# Design review: a minibinder against an Odoribacter splanchnicus DksA C4-type domain protein

The target was a DksA C4-type domain-containing protein from Odoribacter splanchnicus, and the sequence used may represent one domain of it.

Target sequence: MNGKICALDEFKEFLKQLVESGRLEGTELGVAKLVLGKGYGVLSPEQMKVFDRMIDTNVIENCQRCGVPIPWEEMFIAIDNGGYCCYCQHMMEKIEKE

The site was largely helical. It offered nonpolar and aromatic side chains, including L8, F11, Y40, M48, F51 and W72, a glycine-rich stretch from V35 to V42, and the acidic residues D52, D56 and E61.

The binder was a helical miniprotein of 80 residues, which began without a reliably predicted position on the target.

Starting sequence: SAERANRLFEELRKVYADKLEKARRELGEEEYRRVEERAGEINPDASFAILMYRHRPSEVSAEEAEEALEEAIRLIKALP

Predicted starting complex, target first:
């Protein structure tokens, strides 16, 4: 469990970034804010469905180029760049400039 | 297992709600607020563990989520 504390913090930061970005609206936004403030466990069954679907829709599991799992720290950037880890984004940007 | 972790999560939600209802019924306002605050500190950590297991099982195993949920249940039951 101790080794997972950093992952939980990184996930919370990702969720905060998503909320602050303006990408969420309506019920998804409200539920995301509730999870940040009071936790996932206070959600009703219907709110859990909304939250889980929002996560499944927004989260990129693996880099679209190299297949490596994208860490939560890079997740918001990956959403913004079309699904690439930071390394692959850098490599693709390098190729384009050359 | 996934089934056990989900059952423990539902148990945590019930234990949390039942504790707060009993505390509201049986304790004075100031003591109730302290129980509510302490339970509110315990519950989110466990709920994030199950959330991580559900969405990134390579980072949090079912067993790790079970351990976090069991500990949270134990701690909340121990509150006044």
């Amino acid at each position: 469990m101790n080794g997972k504390i950093c992952a939980l913090d990184e996930f919370k930061e990702f969720l905060k970034q998503l909320v602050e970005s303006g990408r969420l609206e309506g019920t998804e936004l409200g539920v995301a804010k509730l999870v940040l403030g009071k936790g996932y466990g206070v959600l009703s069954p219907e709110q859990m469905k909304v939250f889980d679907r929002m996560i499944d829709t927004n989260v990129i599991e693996n880099c679209q180029r190299c297949g490596v799992p994208i860490p939560w720290e890079e997740m918001f950037i990956a959403i913004d760049n079309g699904g690439y880890c930071c390394y692959c984004q850098h490599m693709m940007e390098k190729i384009e400039k050359e | 297992s996934a089934e056990r972790a989900n059952r423990l999560f539902e148990e945590l939600r019930k234990v949390y709600a039942d504790k707060l209802e009993k505390a509201r019924r049986e304790l004075g306002e100031e003591e109730y607020r302290r129980v509510e605050e302490r339970a509110g500190e315990i519950n989110p950590d466990a709920s994030f563990a199950i959330l991580m297991y559900r969405h990134r099982p390579s980072e949090v195993s079912a067993e790790e989520a079970e351990e976090a949920l069991e500990e949270a249940i134990r701690l909340i039951k121990a509150l006044p």

Each trial made one substitution in the baseline, meaning the best design up to that point. All structures and effects reported here were predicted by a structural model and, though plausible, have not been checked by experiment.

## Trial 1: F48E

F48E, in the binder's second helix, was predicted to impair binding. Neither version had a dependable placement on the target, so no particular contact could account for the result. Trading an aromatic ring for a carboxylate may have removed nonpolar surface useful for forming an interface. The starting design remained the baseline.

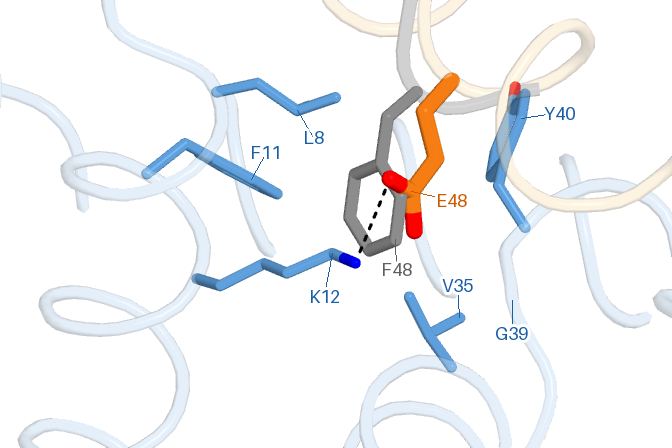
F48E is shown with the old side chain in gray, the new one in orange, and target residues L8, F11, K12, V35, G39 and Y40 in blue. Dashes in these pictures mark polar contacts in a single prediction; the description keeps to bonds found in a majority of the models.

## Trial 2: L51I

With L51I, also in the second helix, predicted affinity was essentially unchanged. Isoleucine preserved the size and hydrophobicity of leucine while moving the branch point nearer the backbone. The binding mode was uncertain before and after, and L51 was retained.

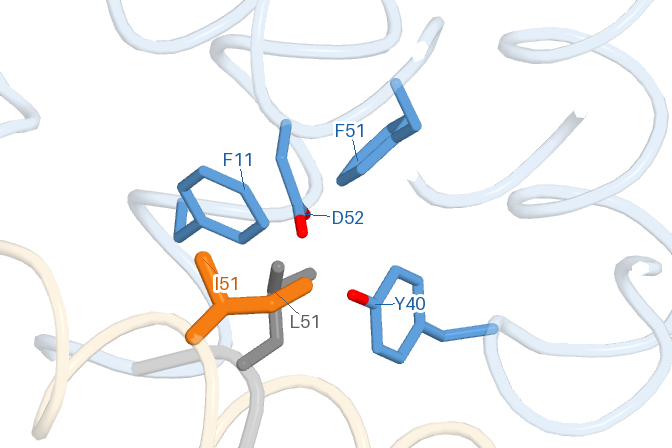
L51I is shown beside target residues F11, Y40, F51 and D52.

## Trial 3: V60E

The loop substitution V60E was predicted to be neutral. It replaced a small nonpolar side chain with a longer, charged one, but the binder still lacked a settled position from which to read contacts. The baseline kept its valine.

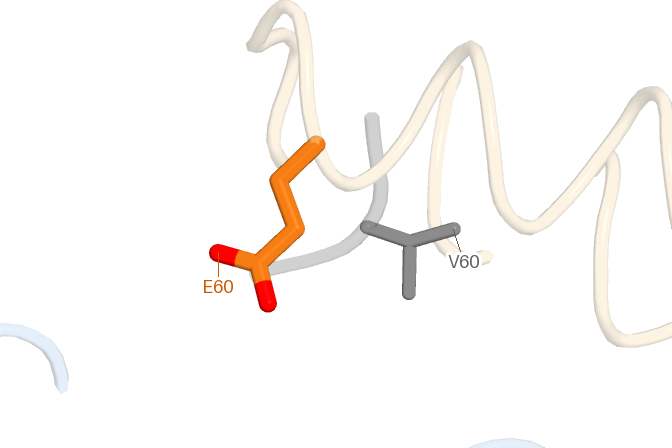
V60E is shown with the old binder overlaid on the new pose and no target residue near enough to draw.

## Trial 4: A68G

A68G, in the binder's third helix, left predicted binding about where it was. Glycine generally favors a helix less than alanine does, but no such cost was evident while the complex remained so poorly defined. The substitution was not kept.

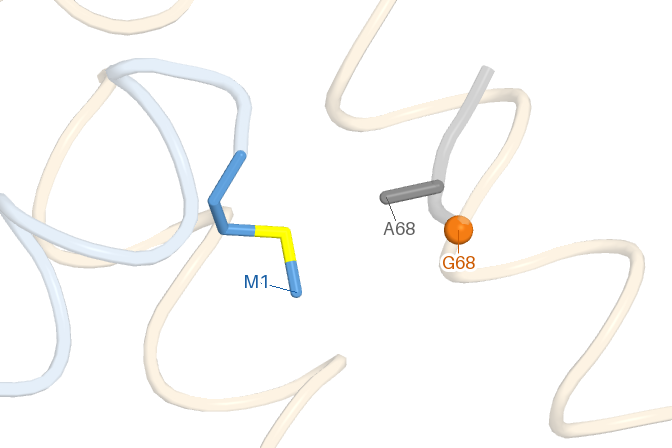
A68G is shown with target residue M1.

## Trial 5: E59Q

E59Q made no appreciable difference to predicted affinity. Glutamine removed a negative charge from the binder's loop while preserving the side chain's approximate shape. This did not resolve how the two proteins met, and the baseline stayed the same.

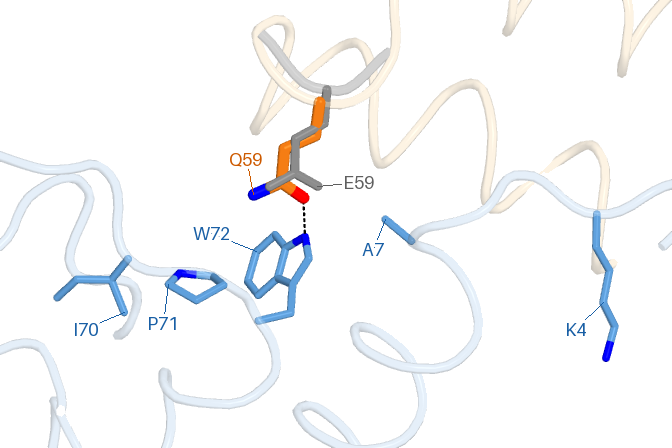
E59Q is shown with target residues K4, A7, I70, P71 and W72.

## Trial 6: N43L

Predicted affinity increased with N43L, in the second helix. The binder now took up a credible position, with its new leucine resting against target G41. Glycine leaves the neighboring backbone accessible, and a nonpolar side chain may have covered that surface more favorably than the polar amide of asparagine. N43L entered the baseline.

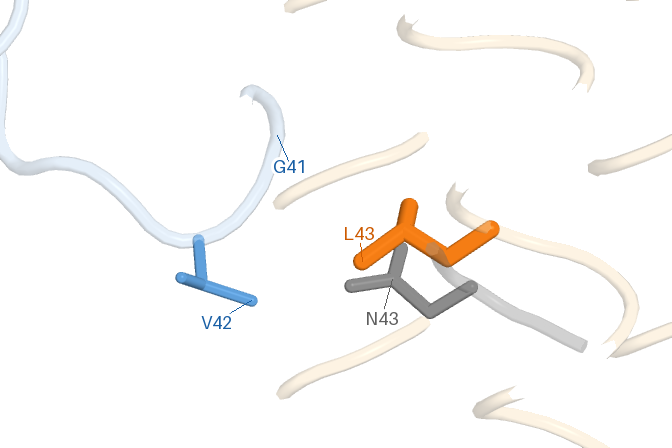
N43L is shown beside target residues G41 and V42.

## Trial 7: I50M

The design carrying I50M was predicted to bind more tightly. In the baseline, I50 on the second helix lay against target Y40, whereas the methionine made no persistent contact with the target. The contacts therefore did not explain the gain. A flexible, unbranched side chain may have suited the helix or let its neighbors settle better. I50M was carried forward with N43L.

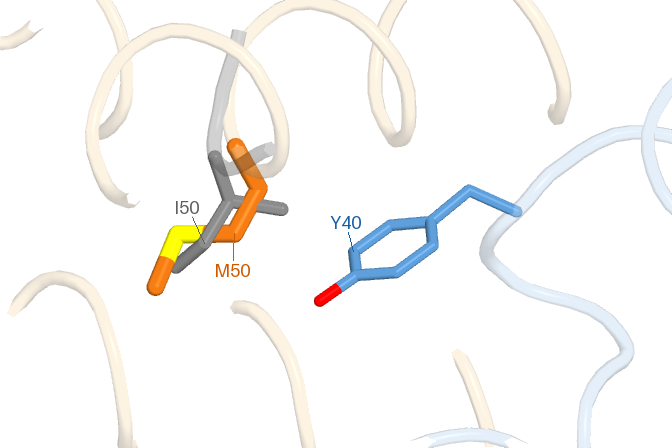
I50M is shown with target residue Y40.

## Trial 8: R54E

R54E was predicted to be strongly deleterious. Both arginine and glutamate at this second-helix position formed a hydrogen bond with target Y40, but glutamate also placed a negative charge close to target D52. Repulsion between the carboxylates was the likely cause. A new salt bridge between binder R56 and target E61 did not make up the loss, and R54 stayed.

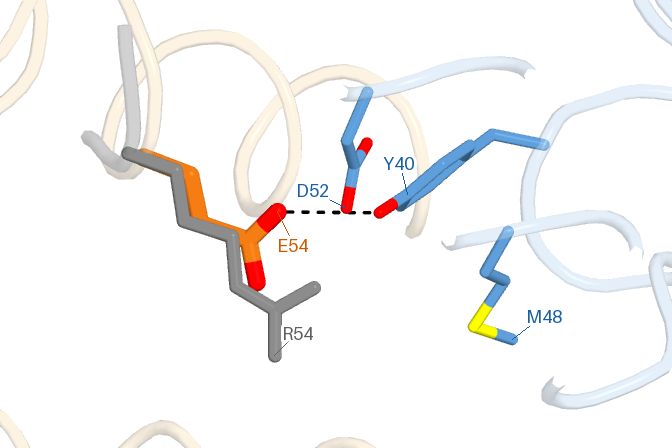
R54E is shown among target residues Y40, M48 and D52.

## Trial 9: P44Y

P44Y was predicted to improve binding. The proline, in the second helix, had only grazed target K38 and G39. Tyrosine packed against both and formed a hydrogen bond to the backbone of target L36, although binder R13 lost its contact with target M48. The gain could have come from the fuller contact, from relieving proline's constraint on the helix, or from both. P44Y joined the baseline.

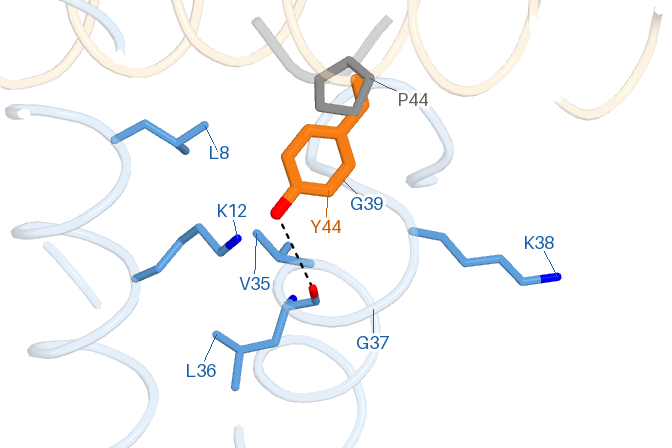
P44Y is shown with target residues L8, K12 and V35 through G39.

## Trial 10: Y44A

Y44A was predicted to bind about as tightly as the baseline. Alanine gave up the hydrogen bond to target L36 and the packing against K38 and G39, keeping only a glancing contact with K38. This suggested that the earlier gain owed more to removing proline than to the tyrosine ring itself. With no advantage to alanine, Y44 was retained.

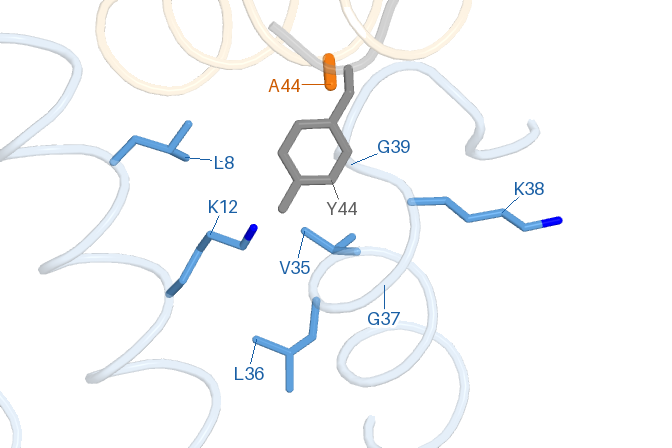
Y44A is shown with target residues L8, K12 and V35 through G39.

## Trial 11: Y44K

Predicted affinity held steady with Y44K. Like tyrosine, lysine lay along target K38 and G39 and donated a hydrogen bond to the backbone of L36, and it also reached the backbone of G37. A long side chain with a donor at its tip could apparently stand in for the ring, but the added bond brought no clear benefit. The baseline kept Y44.

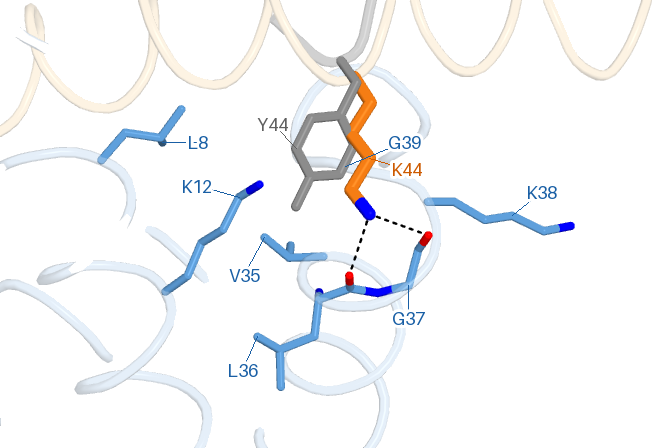
Y44K is shown with target residues L8, K12 and V35 through G39.

## Trial 12: Y44L

Predicted binding was weaker with Y44L. Leucine maintained the packing against target K38 and G39 but lost the hydrogen bond to the L36 backbone. Elsewhere, binder R13 came against target G41, and binder M52 against target L8.

The missing bond was not a sufficient explanation, because alanine had lacked it without penalty. One possibility was that leucine's branched bulk covered polar backbone groups without offering them a partner, whereas alanine left them open to water. The substitution was discarded.

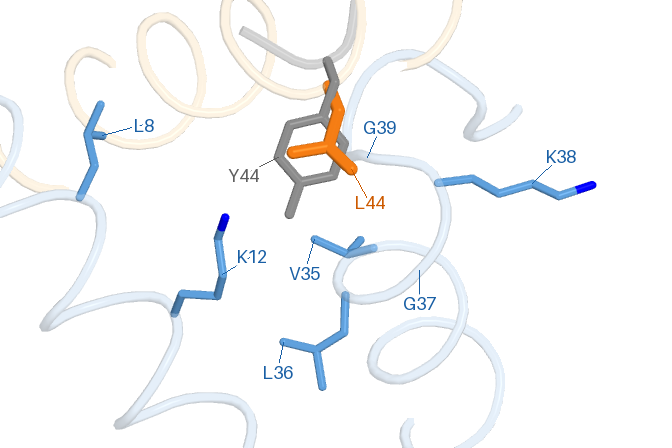
Y44L is shown with target residues L8, K12 and V35 through G39.

## Trial 13: L51V

L51V had little effect on predicted binding. The shorter valine still reached the aromatic group that leucine had contacted, made up of target F11, Y40 and F51. Nearby packing shifted: binder Y44 gained contact with target L36, binder M52 met target A7 and L8, and binder F48 lost contact with L8. The interface appeared to accommodate a smaller hydrophobic residue without net gain, so L51 remained.

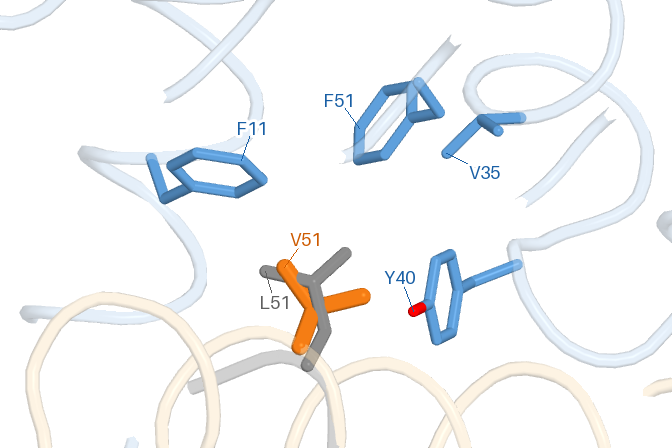
L51V is shown among target residues F11, V35, Y40 and F51.

## Trial 14: M52Y

Predicted affinity decreased with M52Y, in the second helix. Methionine had rested against target W72. Tyrosine contacted target A7, F11 and W72 and formed hydrogen bonds to W72 and the A7 backbone, so the contacts alone did not account for the decline. The larger, rigid ring may have introduced strain, or its hydroxyl may have been costly to remove from water. M52 was kept.

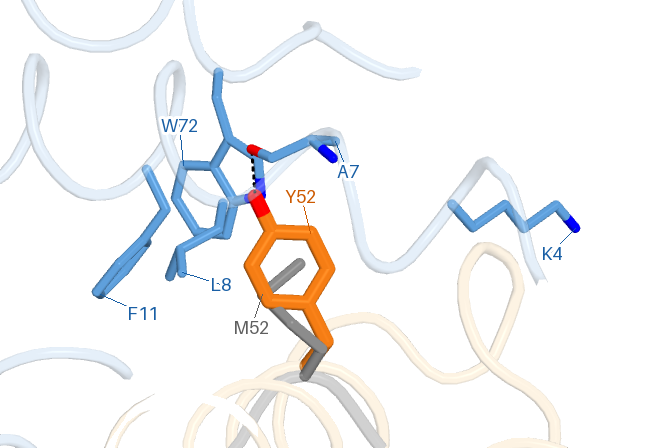
M52Y is shown with target residues K4, A7, L8, F11 and W72.

## Trial 15: S47D

The S47D design was predicted to bind much more weakly. Serine, in the second helix, sat against target Y40 and formed a hydrogen bond with the backbone of G41. Aspartate kept these interactions and also pressed against G41, while binder L43 lost its contact with that glycine. This close approach probably left too little room, and too little water, for a larger charged group. The baseline retained S47.

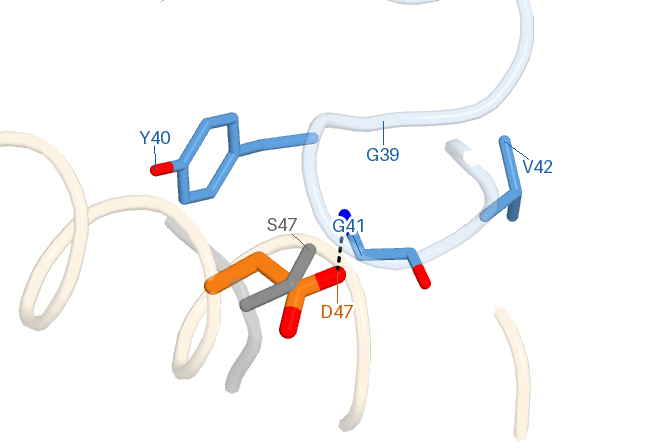
S47D is shown beside target residues G39, Y40, G41 and V42.

## Trial 16: D45I

D45I was predicted to be beneficial. The aspartate, in the second helix, had made no lasting contact with the target, and isoleucine only brushed target M1 and L8. The neighboring binder residue Y44, however, gained a hydrogen bond to the backbone of target V35. The benefit may have been partly indirect, with removal of a charge near a nonpolar surface letting this part of the helix seat better. D45I was added to the baseline.

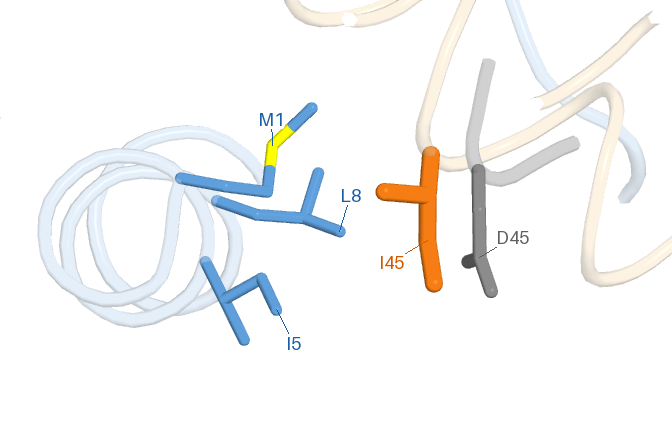
D45I is shown with target residues M1, I5 and L8.

## Trial 17: L51M

With L51M, predicted binding was comparable to that of the baseline. Methionine preserved contact with target F11 and Y40 but no longer touched target F51. Together with the valine result, this suggested that the aromatic patch accepted hydrophobic side chains of several shapes. The substitution was not adopted.

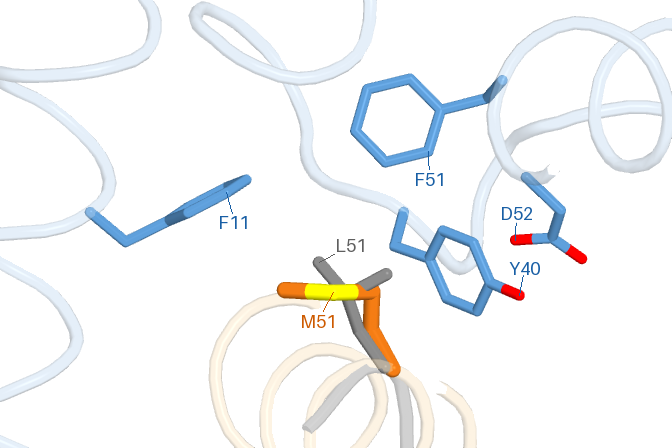
L51M is shown beside target residues F11, Y40, F51 and D52.

## The final design

The best design was the one from trial 16, which combined N43L, P44Y, D45I and I50M, all in the second helix. Its predicted binding was far stronger than that of the starting design, and its interface was modelled with confidence.

Final sequence: SAERANRLFEELRKVYADKLEKARRELGEEEYRRVEERAGEILYIASFAMLMYRHRPSEVSAEEAEEALEEAIRLIKALP

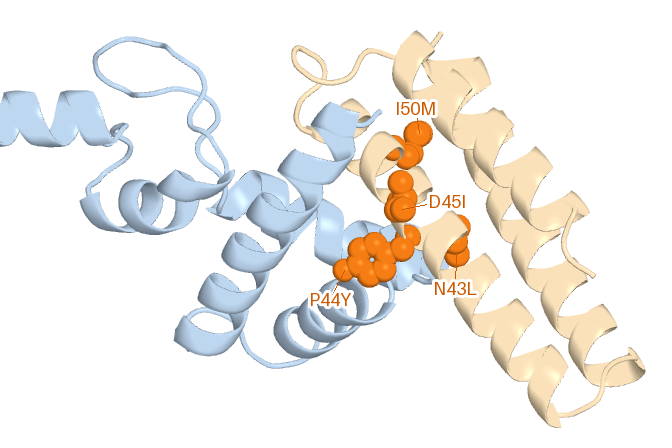
The whole final complex is shown with the target in pale blue, the binder in pale orange, and side chains that differ from the start as orange spheres.

## What this target wants from a binder

The predictions favored a helix that presented hydrophobic side chains to the target's nonpolar and aromatic surface. Binder F48 covered target A7, L8 and F11, binder L51 met target F11, Y40 and F51, and binder M52 lay against target W72. Position 51 tolerated valine and methionine, while position 52 preferred methionine to tyrosine. Glutamate at position 48 was disfavored, although it was tested before a binding mode had emerged.

Around target Y40 and G41, the favored arrangement was a nonpolar leucine at binder position 43 and a small, uncharged hydrogen-bonding serine at 47. Position 44 did comparably well with tyrosine, lysine or alanine, and less well with proline or leucine. Isoleucine at 45 and methionine at 50 improved predicted binding despite little direct contact.

Polar contacts completed the interface. Binder R54 formed a hydrogen bond with target Y40, binder H55 with target D52 and D56, and binder R56 with the backbone of target I70. From the binder's first helix, F9 packed against target Y40, G41 and M48, and R13 bonded to the backbone of target G41 and L43. Binder F9, R13, H55 and R56 were never varied, so their importance was inferred from contacts alone.

The largest predicted losses came from acidic side chains at binder position 47, against the target backbone, and at 54, near target D52. The predictions favored keeping negative charge away from both, and choosing side chains for their fit and chemistry, since added contacts alone did not reliably raise predicted affinity.